# Fitting a helical minibinder to a Telluribacter response regulator

A binder at this site had to cover aromatic and aliphatic side chains while accommodating the lysines, histidines and exposed backbone among them. Burying the greasy groups could be rewarding, but stripping water from their polar neighbors carried a cost.

The target was a response regulator from Telluribacter, possibly a single domain of it: MKKVDILYIEDNPDDVLFFERIVKKLDETLTFEVAGSGTEAFSKLNGENSDPIVPRLILVDMNLPGLSGVEIIRSLRQNQKTRHLPLIIFSTSDFPTDIKNSYEAGATGYLVKSSSYKGRAQQLDHAHKFWIVSNQHF

The starting binder had 69 residues: SAELLEGIRQYVLQMARHMPPEGRERLRRALRLASLRLRKQGLREVPRDFVREMWEELEREERRRRRRR

All structures and binding effects described here were computed, and none was measured. Each trial edited the best design so far, the incumbent, and was compared with it. Residues numbered above 69 belong to the target, and the others named belong to the binder.

## The binder's helices along the target's C-terminal region

Trial 1 made R37H in helix 2, where the arginine lay against target N135 and hydrogen-bonded to it. Predicted affinity was essentially unchanged, and the starting design remained the incumbent. The histidine rested on Q136 instead, suggesting that the bond to N135 was replaceable.

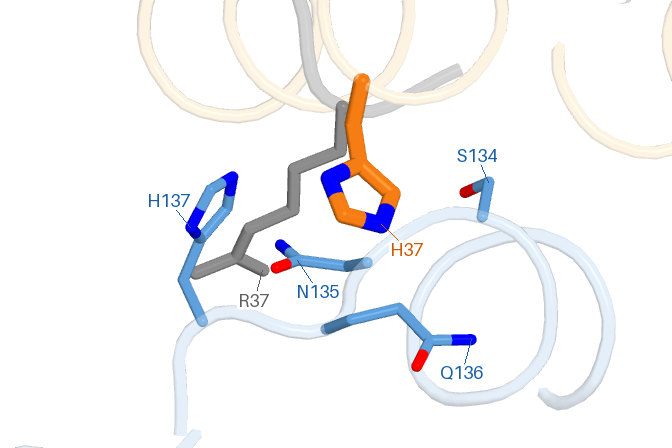
R37H near target N135 and Q136, with the old side chain in gray, the new one in orange and target residues in blue. Each close-up shows one of several predicted models, with close polar atoms joined by dashes; the text counts only contacts that most of the models share.

In trial 2, Q14E altered a helix 1 glutamine that leaned on target L111. Predicted affinity increased, and the edit was carried forward. The glutamate kept that contact and added a hydrogen bond to Q123. A carboxylate is a strong acceptor, so it probably satisfied the target's amide without sacrificing the packing.

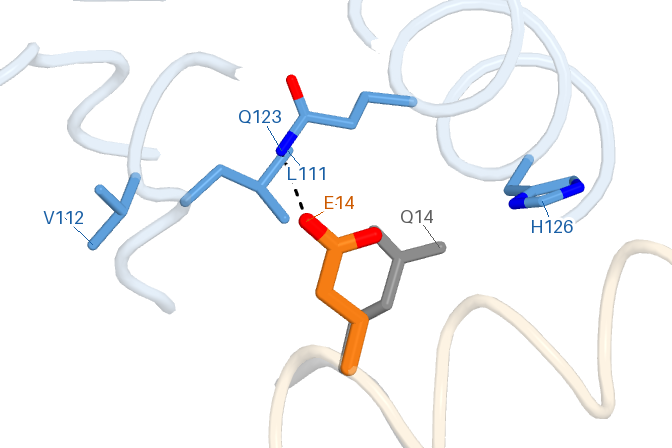
Q14E with target L111, V112, Q123 and H126.

Trial 3 tested Y11V. This helix 1 tyrosine sat among target H126, A127, F130 and W131, and hydrogen-bonded to the tryptophan. The calculation disfavored the edit. Valine touched L111 but lost A127 and the hydrogen bond, while neighboring contacts shifted and binder R26 let go of the A107 backbone. A short, nonpolar side chain apparently could not replace the phenol's reach and polar tip.

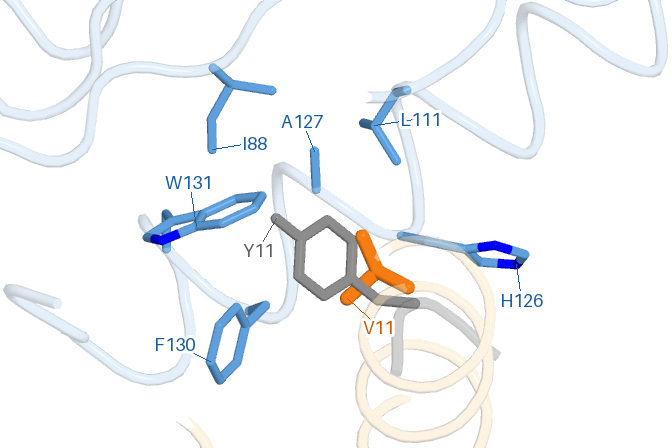
Y11V among target L111, H126, A127, F130 and W131.

Trial 4 introduced A34V in helix 2, where the alanine only grazed target S134. This was favored by the calculation and became the incumbent. Valine packed against both F130 and S134, although binder L31 lost its contact with F130. The added methyl groups probably filled spare room beside the ring.

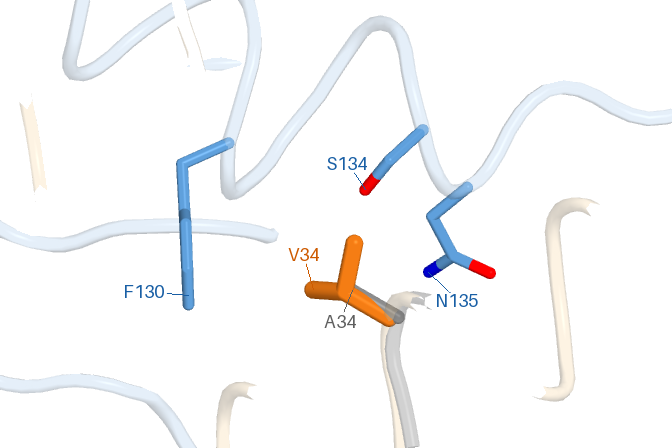
A34V beside target F130, S134 and N135.

Trial 5 was G7T, at a helix 1 glycine that just brushed target H126 and K129. Predicted affinity decreased sharply. Threonine pressed against both residues, so added contact was no guarantee of a better fit. The helix may have needed to approach too closely for a branched side chain, and threonine is also a mediocre helix former.

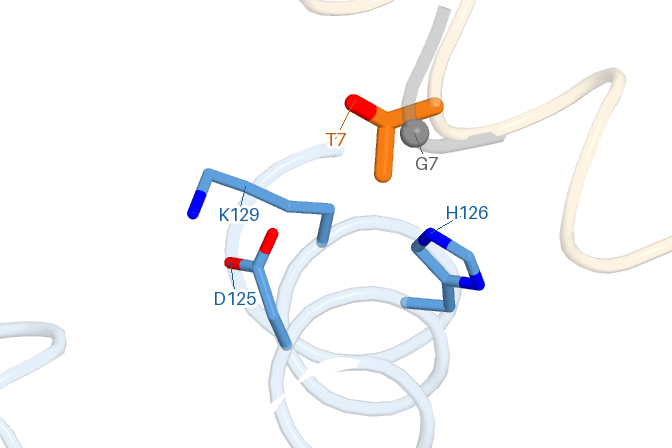
G7T facing target D125, H126 and K129.

In trial 6, Q41R replaced a helix 2 glutamine that hydrogen-bonded to the backbone of target S134 and Q136. The calculation showed no clear preference, and the glutamine stayed. Arginine bonded to the backbone of V133 and S134 and lay against H137, apparently an even exchange.

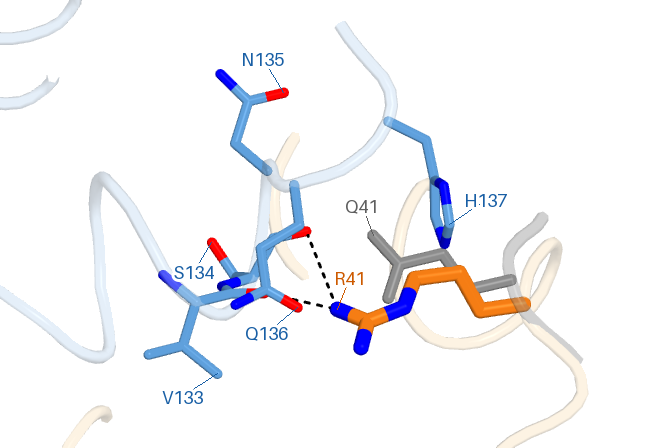
Q41R along target V133 through H137.

## Helix 1 and the start of helix 2

Trial 7 combined Q10E+Y11F. The glutamine rested on target H126, and the tyrosine held its aromatic pocket and bond to W131. Predicted affinity decreased. Both replacements kept their packing partners, but phenylalanine could not make the hydrogen bond, and binder R26 came near the like-charged target R77. The missing hydroxyl was a plausible cause, though the paired edits could not be separated.

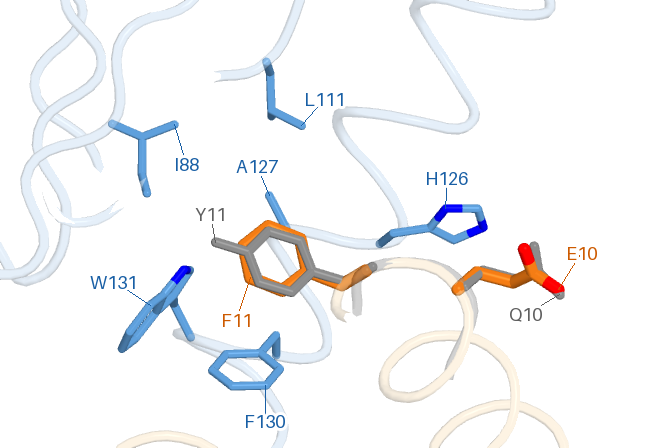
Y11F+Q10E, shown with target H126, A127, F130 and W131.

Trial 8 paired E3L+R26P. In helix 1, E3 formed a salt bridge with target K129, while R26 in helix 2 hydrogen-bonded to the backbone of Y103 and A107. Predicted affinity hardly moved, and neither edit was kept. Leucine only skimmed K129, proline scarcely reached T108, and binder P20 gained contact with I99. The lost polar interactions may have been worth little in solvent, or the changes may have offset one another.

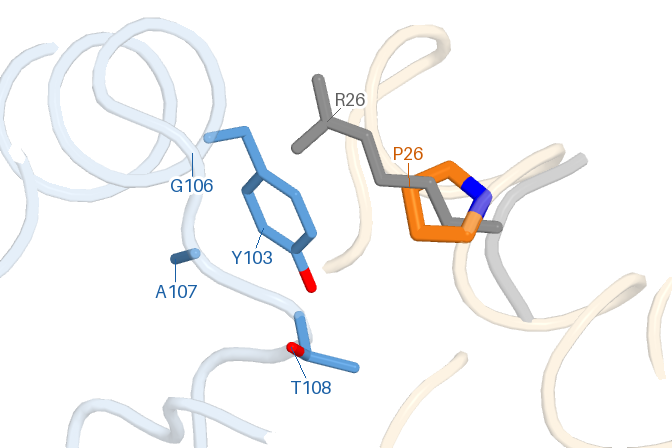
R26P with target Y103, G106, A107 and T108.

With Y11M, trial 9 again replaced the tyrosine that packed from H126 to W131 and bonded to the latter. The edit was disfavored by the calculation. Methionine retained those packing partners and added L111, but made no bond to W131, and binder E14 swung from L111 and Q123 to H126. Every substitution tried at position 11 had lost the W131 bond, which pointed to the hydroxyl as important.

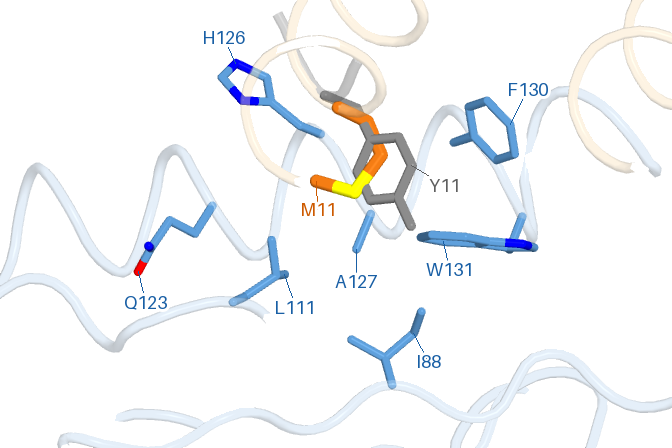
Y11M amid target L111, Q123, H126, A127, F130 and W131.

Trial 10 made Q10D, changing the glutamine that lay on target H126. Predicted affinity stayed level, so the incumbent stood. Aspartate touched the same histidine, suggesting that this position tolerated a shorter, acidic side chain.

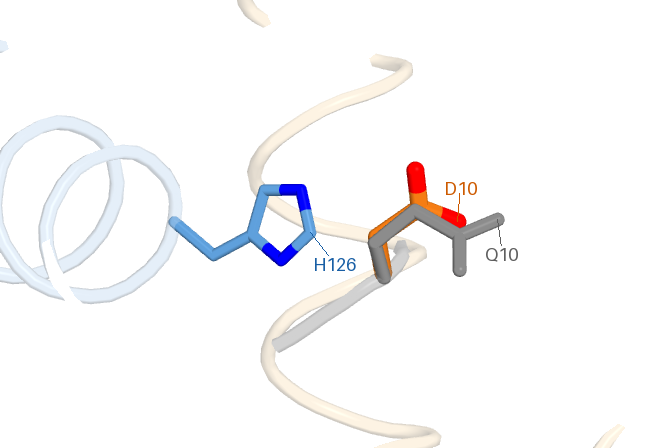
Q10D next to target H126.

In trial 11, H18L replaced a helix 1 histidine in contact with target I99 and V112. The calculation was indifferent, and histidine was retained. Leucine reached only I99, so its greater hydrophobicity may have been balanced by poorer coverage.

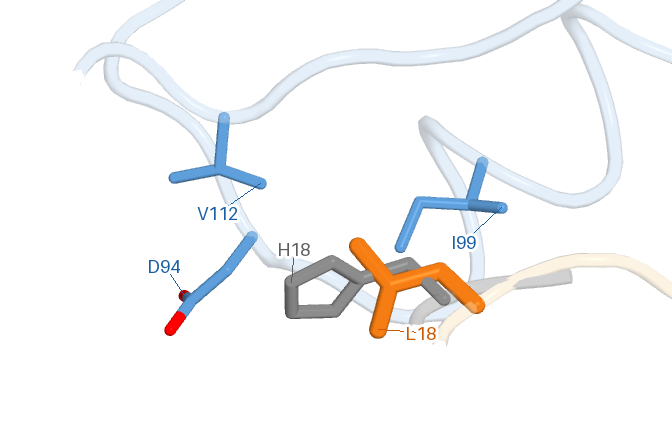
H18L near target D94, I99 and V112.

Trial 12 tried L4Q early in helix 1, where the leucine packed against target K129 and V133. Here predicted affinity decreased. Glutamine kept only the V133 contact. The leucine had probably covered the lysine's aliphatic stem along with the valine, a job to which an amide was less suited.

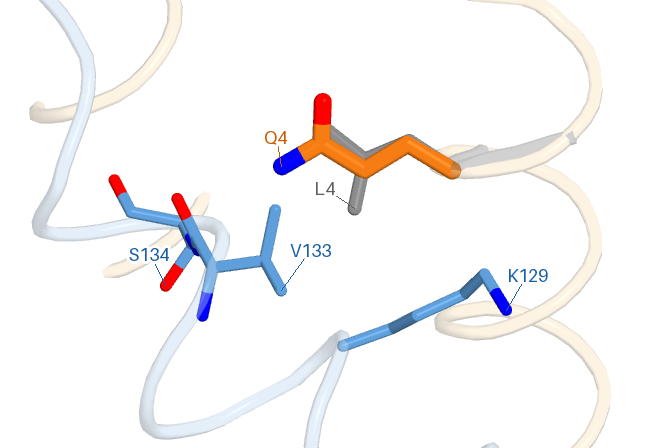
L4Q with target K129, V133 and S134.

## The ends of helix 2 and the binder's periphery

Trial 13, Q41K, returned to the glutamine bonded to the backbone of target S134 and Q136. There was no appreciable change in predicted affinity, and the edit was dropped. Lysine bonded to H137 and the Q136 backbone and packed on Q136 and F138. Like arginine, it seemed to be one of several long hydrogen-bond donors that the target's tail could accommodate.

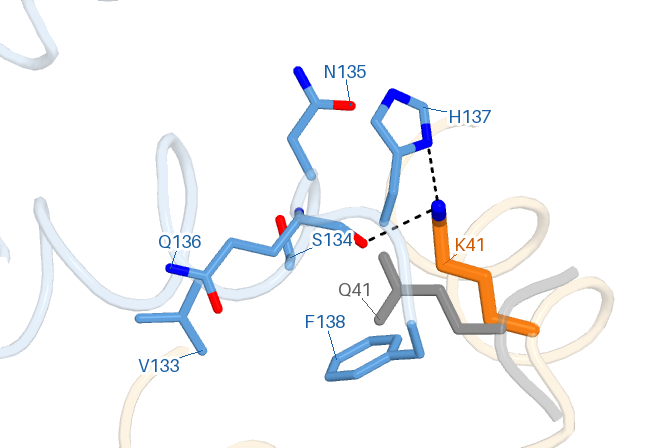
Q41K along target V133 through F138.

Trial 14 joined G23F+M54V. The glycine, early in helix 2, made only glancing contact with target Y103, and the methionine in helix 3 had no persistent target partner. The calculation favored the pair, and both entered the incumbent. Phenylalanine spread across Y103 and E104, while valine stayed clear of the target. The new aromatic packing was the more obvious explanation, but neither edit was tested alone, and M54V could have acted through the binder's fold.

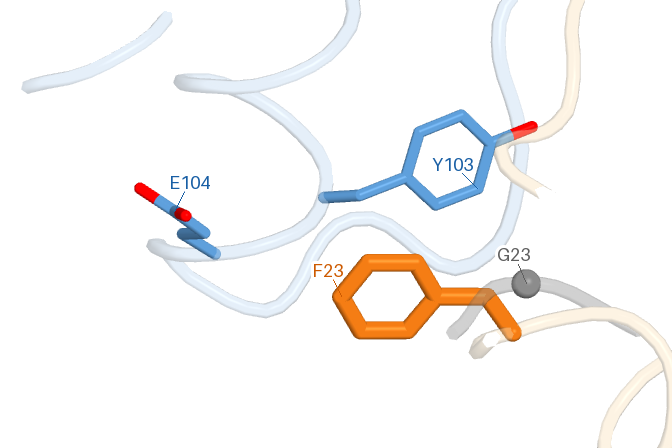
G23F beside target Y103 and E104.

In trial 15, R9A removed a helix 1 arginine that had no consistent contact with the target. Predicted affinity decreased greatly, and the variant could not be placed on the target with confidence. Interface contacts did not explain this. The arginine may have supported the binder's own structure, but that remained a guess.

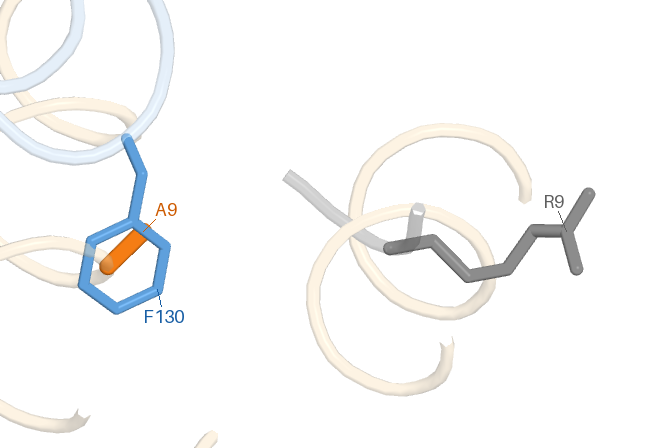
R9A near target F130, with the variant laid onto the earlier design's pose.

Trial 16 made E22F in helix 2, where the glutamate formed a salt bridge with target K100. The edit was neither favored nor disfavored, and was not kept. Phenylalanine found no lasting partner, so the salt bridge probably contributed little, as is common for exposed ion pairs.

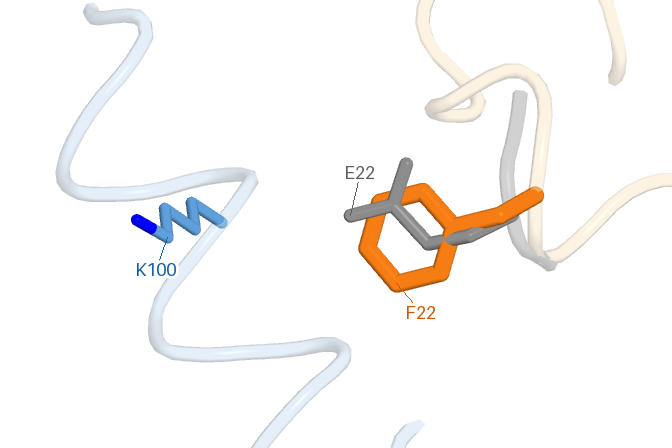
E22F and target K100.

Trial 17 placed A2E at the start of helix 1, where the alanine made no regular target contact. Predicted affinity held steady, leaving the incumbent in place. The glutamate did not engage the target either, consistent with a position outside the interface.

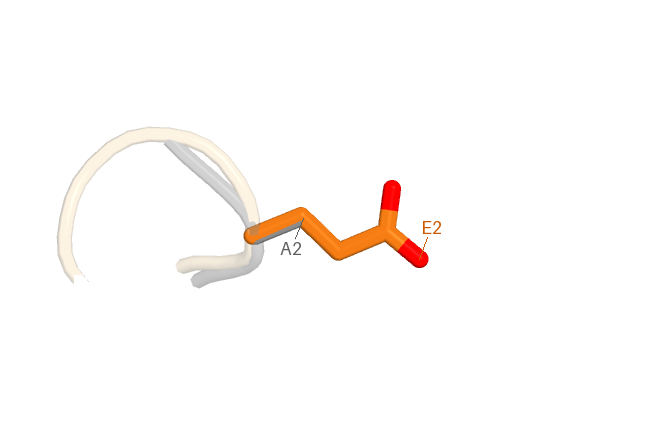
A2E, with no target residue close enough to be drawn.

## The interface as a whole

The best design carried Q14E+G23F+A34V+M54V, had a confidently modelled interface, and far exceeded the start in predicted affinity: SAELLEGIRQYVLEMARHMPPEFRERLRRALRLVSLRLRKQGLREVPRDFVREVWEELEREERRRRRRR

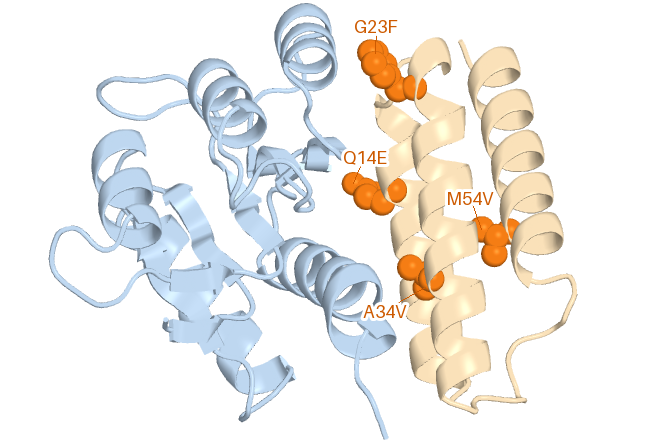
The final complex, with the target in pale blue, the binder in pale orange and side chains that differ from the start as orange spheres.

The predictions favored a nonpolar cover over target F130, supplied by binder I8, Y11, A30 and V34, with a small branched side chain preferred to alanine at 34. Position 11 called for tyrosine, able both to pack and to hydrogen-bond to W131. Glutamate was preferred at 14, between L111 and Q123, and leucine at 4, over K129 and V133. Target Y103 met binder M19, P20 and F23, although the aromatic at 23 was favored only in company with M54V.

The calculation was permissive at binder positions 2, 10, 18, 22, 37 and 41, where the edits tried brought no clear gain. It argued against losing the hydroxyl at 11, putting a polar residue at 4, crowding the glycine position at 7, or trimming R9 merely because it made no steady contact with the target.